# Nanobody variants against a Porphyromonas DUF4286 protein

A glutamate projecting from a helix marked this site on the DUF4286 domain-containing protein from Porphyromonas. Near it lay hydrophobic side chains, a short loop and a strand. All structures and binding outcomes here were computed, and none was measured.

Target sequence: MKGYLYNVTISGDRSCSDDLLYYVEHRLFPAWSEREGWSAAKLLRIPTPVEDGVSVALQFELASPALLEGFELIEDPLVTRVLELYGERVGFFPTLMEIIGR

Starting nanobody, numbered sequentially along the chain: QLQLVESGGGLVQAGGSLRLSCTASGRTITMGWFRQGPGKEREFVAQILVVTGSTYYADSVKGRFTISRDNAKNTLYLQMNSLKSEDTAVYYCAAAPLRLGMLRGRFDSWGKGTRVTVSS

Co-folded model of the target and the binder:
């Protein structure tokens, strides 16, 4: 049986790229990687020109969409810290996908 | 889709005070105030991050203006004290709407504006 892929793409403009990447790599991604049922964690950088800022994808495999019940990005303190620090310069774009191949 | 309705503008003497209000029709990530003076570009005044209550102000208004929000009424306020003639502008309420699943900090919803005139 194939599961689900929970992907969160995080973008930041050039003015906060280094700080955002450091925060995601050392705070946000490790914390989300330890959530029960969130497995096969991957932190991926989307290749873009440096002058356009940074885009990263945090990916987790889930056995069921039920593992996202009670989880909202806006309520996560690690996410709200990023919003407080960078405001308009950042965005979070979640996508839940069913794995239908391989 | 998100509607923002401002009120509270008017004519006030320098040194006076005025309170602006803005009611939002839906949930928001961030709300704020911008202003556009005669012959000038629109500029940032203040913002509040709705979930945490954290506030940010332009240097030109720090100590004189206070942004706040009443969550129960979904209403944003701007208390403007010690008003100066250079505060004369149309004040716009702005929001980054909370859309299902996505968090964008960008202000992309705007009110029609309310006019503030500060006389000498």
């Amino acid at each position: 049986m194939k599961g689900y892929l929970y992907n969160v793409t995080i973008s930041g403009d050039r003015s906060c790229s280094d700080d955002l990447l450091y925060y995601v790599e050392h705070r946000l991604f490790p914390a989300w990687s330890e959530r029960e049922g969130w497995s096969a964690a991957k932190l991926l950088r989307i290749p873009t020109p440096v002058e356009d800022g940074v885009s990263v994808a945090l990916q987790f495999e889930l056995a069921s969409p039920a593992l996202l019940e009670g989880f909202e990005l806006i309520e996560d303190p690690l996410v709200t810290r990023v919003l407080e620090l960078y405001g308009e310069r950042v965005g979070f774009f979640p996508t839940l996908m069913e794995i239908i191949g391989r | 889709q998100l509607q923002l309705v401002e009120s509270g503008g008017g004519l006030v003497q320098a040194g006076g005070s005025l309170r602006l209000s803005c009611t939002a029709s839906g949930r928001t990530i961030t709300m704020g105030w911008f202003r556009q003076g005669p012959g000038k570009e629109r500029e940032f005044v203040a913002q509040i991050l709705v979930v945490t209550g954290s506030t940010y102000y332009a240097d030109s208004v720090k100590g004189r203006f206070t942004i706040s929000r009443d969550n129960a009424k979904n209403t944003l306020y701007l208390q403007m004290n010690s008003l100066k003639s250079e505060d004369t502008a149309v004040y716009y309420c702005a929001a980054a709407p909370l859309r299902l699943g996505m968090l964008r900090g960008r202000f992309d919803s705007w009110g029609k504006g309310t006019r503030v005139t500060v006389s000498s």

In the starting model, the binder's CDR2 met the helix: T52 and S54 hydrogen-bonded to that glutamate, target E84, while L49 rested against target L83 and E84. In CDR3, binder L103 lay against target L73, I74 and F92 and formed a backbone hydrogen bond with F92.

## R106E

The R106E variant was dropped, as it was predicted to bind worse than the start. Binder R106 had grazed target E88, and the variant could not be placed reliably. A negative charge near that acidic residue was probably unfavorable.

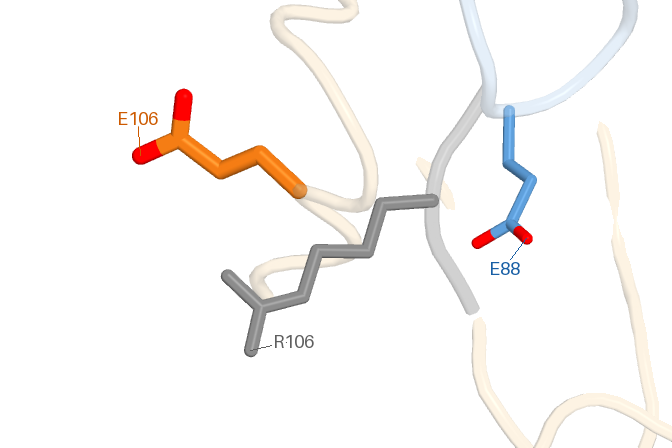
R106E beside target E88, with the old side chain gray, the new one orange and the target blue. The close-ups each come from a single predicted structure, whose polar contacts are dashed; a bond that most other predictions lack is treated as absent in the text.

## V51L/L103D

Modelling V51L/L103D suggested poorer binding. Binder V51 had rested on target I74 and T80, and L103 on the adjoining hydrophobic patch. No dependable pose emerged. Putting aspartate against that patch was a likely cost, although the edits were not separated.

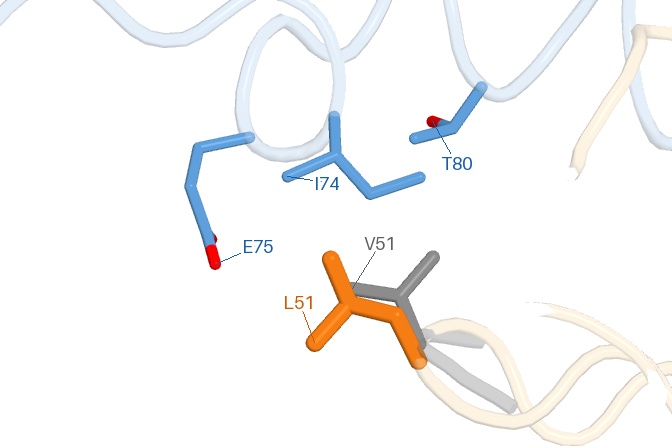
V51L laid onto the earlier pose, with target I74, E75 and T80.

## G101F/R106S

Once G101F/R106S was introduced, the predicted interaction weakened. Binder G101 had only brushed target L73, F92 and P94, as R106 had E88. With the new pose uncertain, either crowding by the ring or loss of the positive charge could have been responsible.

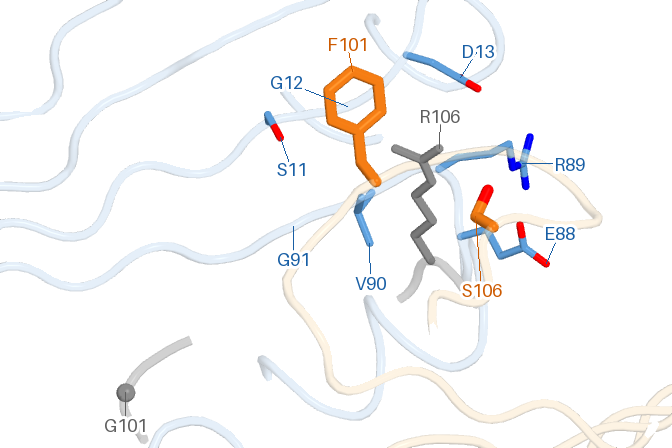
G101F/R106S laid onto the earlier pose, near target S11 to D13 and E88 to G91.

## G101N/M102E

G101N/M102E yielded a binder expected to grip the target more firmly, and it became the running best. Binder N101 lightly touched target F92, F93 and P94, while E102 leaned on target F93 as methionine had. These similar contacts did not explain the gain or show which edit supplied it.

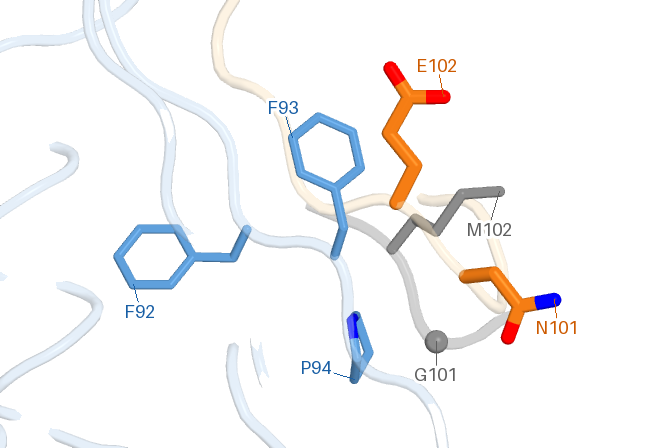
G101N/M102E with target F92, F93 and P94.

## R104S

The R104S substitution was about neutral for predicted affinity and was not kept. In the running best, binder R104 only skimmed target S11, V90, G91 and F93, and serine still reached V90 and G91. The long side chain apparently contributed little in this background.

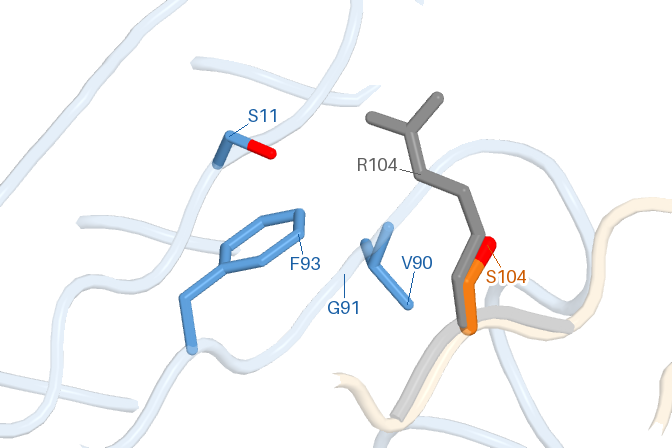
R104S with target S11, V90, G91 and F93.

## T52R/L103Q

With T52R/L103Q, the computed verdict was severe impairment. Binder T52 had hydrogen-bonded to target E84, and L103 had nestled against target L73, I74 and L83. The variant had no reliable placement. Arginine may have been too long for threonine's position, or glutamine too polar for the hydrophobic patch.

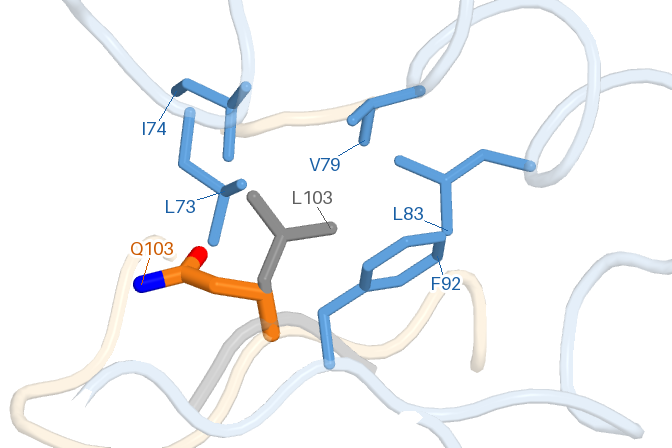
L103Q with target L73, I74, V79, L83 and F92.

## V51A

The V51A variant brought no clear predicted gain or loss, so valine stayed. Alanine kept the contact with target I74 and gave up that with T80, suggesting that a small nonpolar side chain sufficed here.

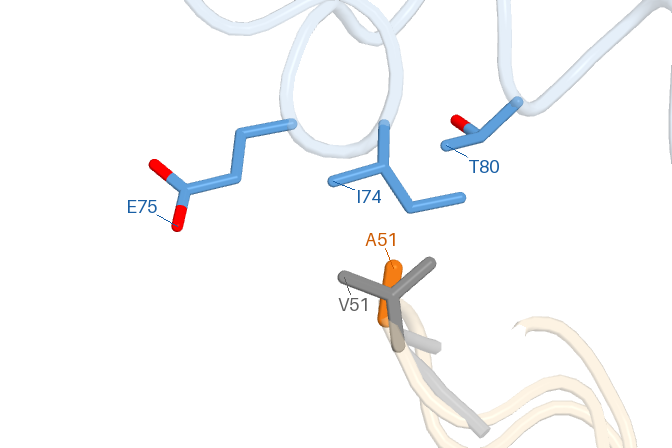
V51A with target I74, E75 and T80.

## N101Y/R106H

Modelling N101Y/R106H suggested much poorer binding. Binder N101 had lain loosely along target F92 to P94, and R106 near target E88. Such light contacts did not explain so large a loss, and the new pose was unreliable. As in G101F/R106S, an aromatic ring at 101 came together with removal of the arginine.

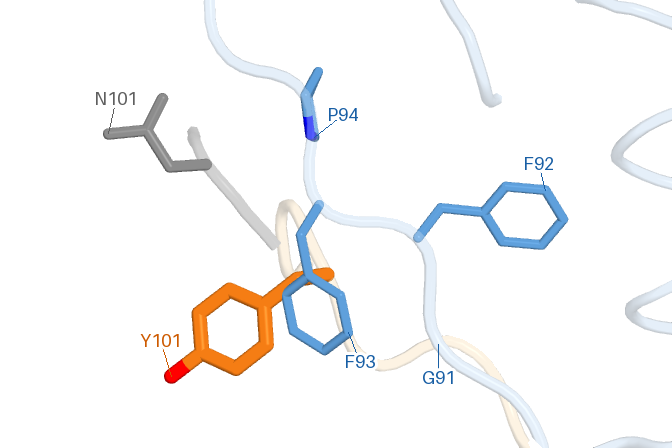
N101Y laid onto the earlier pose, with target G91 to P94.

## R106P

Once R106P was introduced, the modelled interaction weakened sharply, leaving no trustworthy pose. Proline removed the positive charge near target E88. It also restricts the backbone and lacks an amide hydrogen, so it may have distorted CDR3.

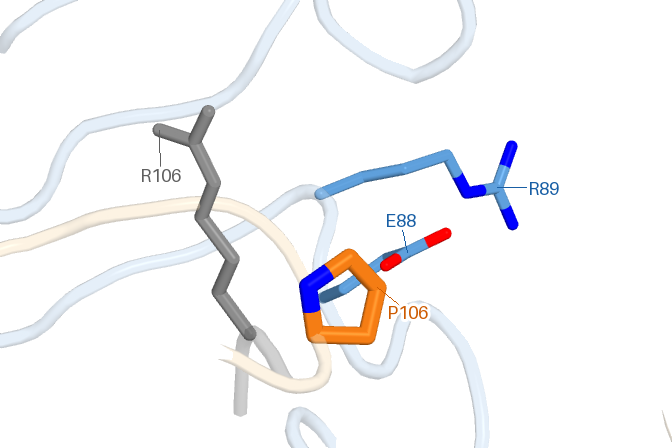
R106P laid onto the earlier pose, with target E88 and R89.

## L49N/R104I

L49N/R104I yielded a binder expected to hold the target far less firmly than the running best. Binder L49 had pressed against target E84, while R104 sat loosely by the strand. No convincing complex resulted. Serine's earlier tolerance at 104 cast suspicion on the polar asparagine at 49, but branched isoleucine could have carried its own cost.

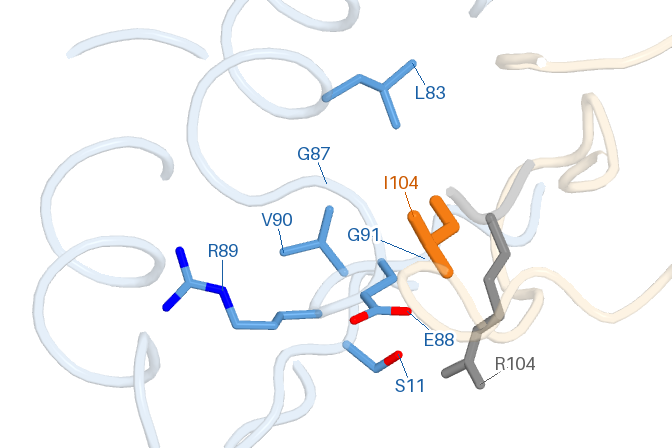
R104I laid onto the earlier pose, with target S11, L83 and G87 to G91.

## L49F

The L49F substitution greatly enhanced predicted affinity and was carried forward. Like leucine, phenylalanine lay against target E84, perhaps covering more of the nonpolar stem of its side chain. The new contacts appeared elsewhere, as binder R104 settled onto target E88 and V90. The larger ring may therefore have helped to seat CDR3.

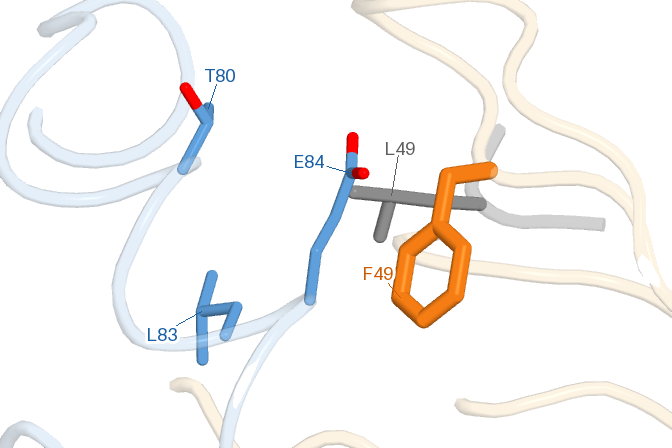
L49F with target T80, L83 and E84.

## F49V/R104T

For F49V/R104T, the computed verdict was a large loss of binding. Binder F49 had covered target E84. R104 had by then hydrogen-bonded to target S11 and the E88 backbone while lying along E88, V90 and G91. The variant's pose was unresolved, but two short, branched side chains plausibly lacked the reach for these contacts.

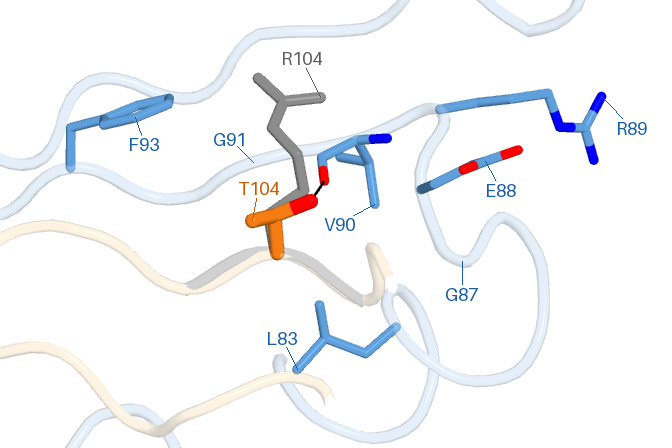
R104T with target L83, G87 to G91 and F93.

## G105A

The G105A variant was predicted to bind better and became the running best. Glycine had only brushed target L83, G87, E88 and V90. Alanine fitted against G87 and formed a backbone-to-backbone hydrogen bond with E88, while binder F49 gained contact with target L83. A methyl group probably suited the space beside the target's glycine and steadied the binder loop.

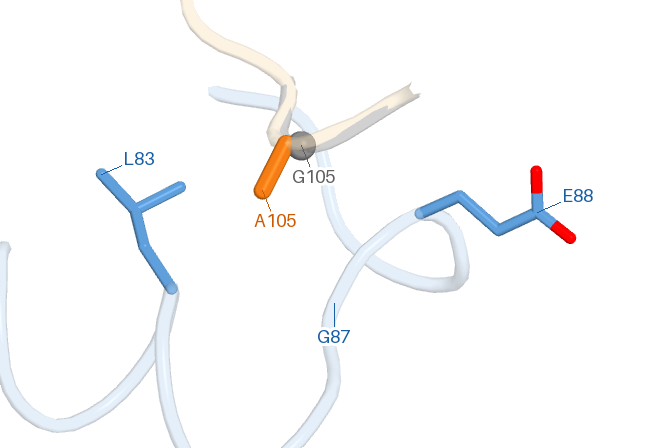
G105A with target L83, G87 and E88.

## A105Y

Modelling A105Y pointed to far poorer binding. Tyrosine kept alanine's contacts and added target L83 and E84, and binder L103 also reached L83. However, binder R27 lost its salt bridge to target E72, F49 left target L83, and V51 left target E75. The bulky ring seemed to gain local contact at the expense of the wider fit.

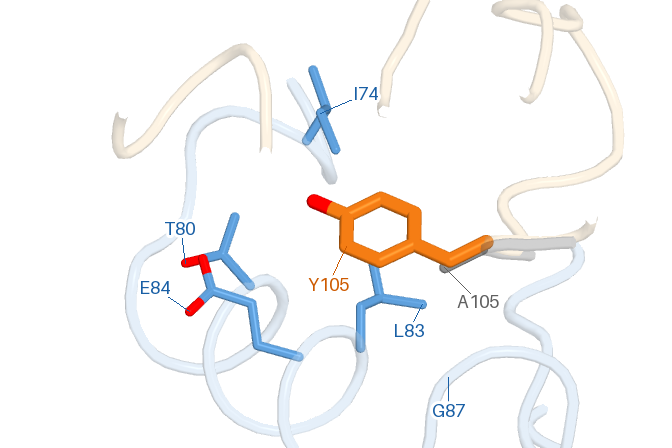
A105Y with target I74, T80, L83, E84 and G87.

## L98N/R104L

Once L98N/R104L was introduced, the predicted interaction became much weaker. Binder L98 had rested on target I74, which asparagine scarcely reached. Leucine at 104 lost arginine's hydrogen bond to the target E88 backbone and only skimmed V90, G91 and F93. Binder A105 also lost its bond to E88, although L103 gained packing against target F92. Either edit could have driven the loss.

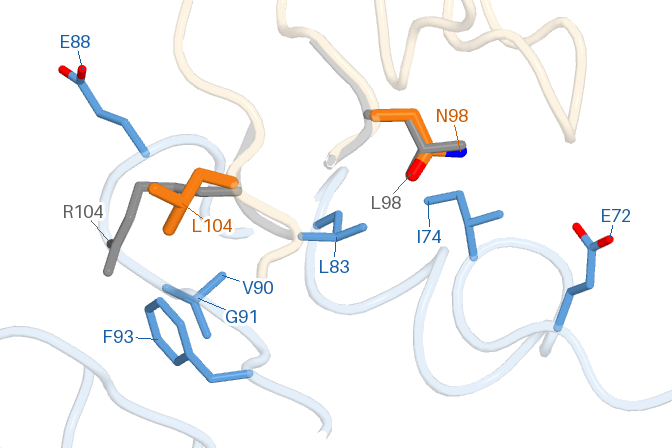
L98N/R104L with target residues including I74, E88, V90 and G91.

## S54R/A105G

S54R/A105G yielded a binder expected to grip far less firmly. Arginine at 54 touched target E84 without keeping serine's hydrogen bond, and binder Y56 lost its own bond to E84. Glycine at 105 gave up the close fit with target G87 and the backbone bond to E88. Undoing G105A probably explained part of the loss, leaving arginine's share uncertain.

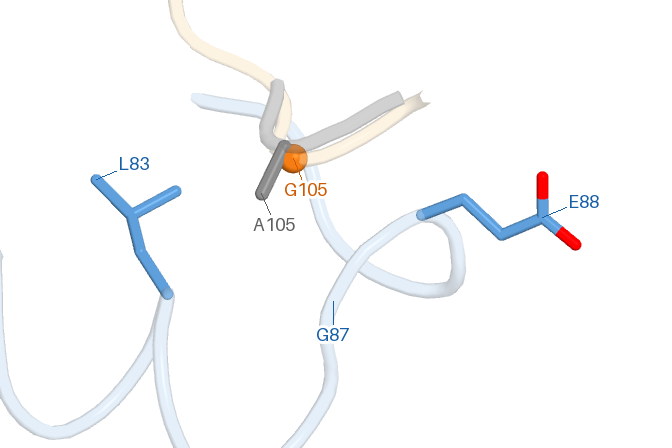
A105G with target L83, G87 and E88.

## L49F/G101N/M102E/G105A

The best design overall carried these four edits. It was predicted to bind far better than the start, with a confidently modelled interface.

Final sequence: QLQLVESGGGLVQAGGSLRLSCTASGRTITMGWFRQGPGKEREFVAQIFVVTGSTYYADSVKGRFTISRDNAKNTLYLQMNSLKSEDTAVYYCAAAPLRLNELRARFDSWGKGTRVTVSS

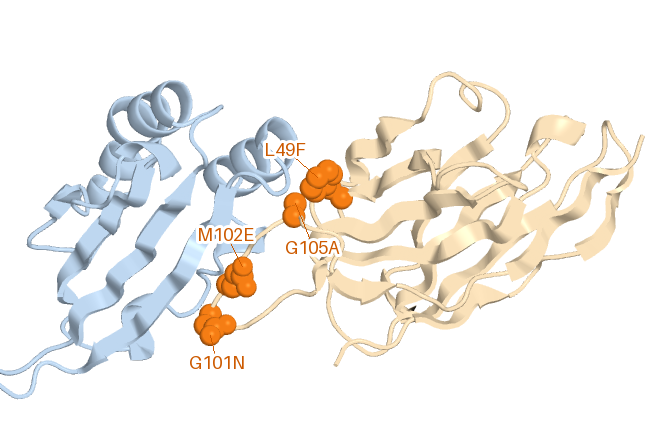
The final complex, with the target pale blue, the binder pale orange and the L49F/G101N/M102E/G105A side chains as orange spheres.

## What the predictions favored

Around target E84, the predictions favored phenylalanine at binder 49 and hydrogen-bonding hydroxyls at T52, S54 and Y56. Arginine at 52 or 54 appeared only in losing pairs, despite its complementary charge. The hydrophobic patch around target I74 was covered by binder I29, V51, L98 and L103, with L103 also bonding to the target F92 backbone. Position 51 tolerated alanine, whereas every pair with a polar residue at 98 or 103 lost ground.

Along the target's loop and strand, the models favored binder N101 and E102 together, alanine at 105 and arginine at 106. Binder R104 was replaceable by serine early on, but made closer contacts once F49 was present. The clearest things to avoid, each tested alone, were tyrosine at 105 and glutamate or proline at 106. Aromatic residues at 101 remained suspect, though they were never tried without an edit at 106.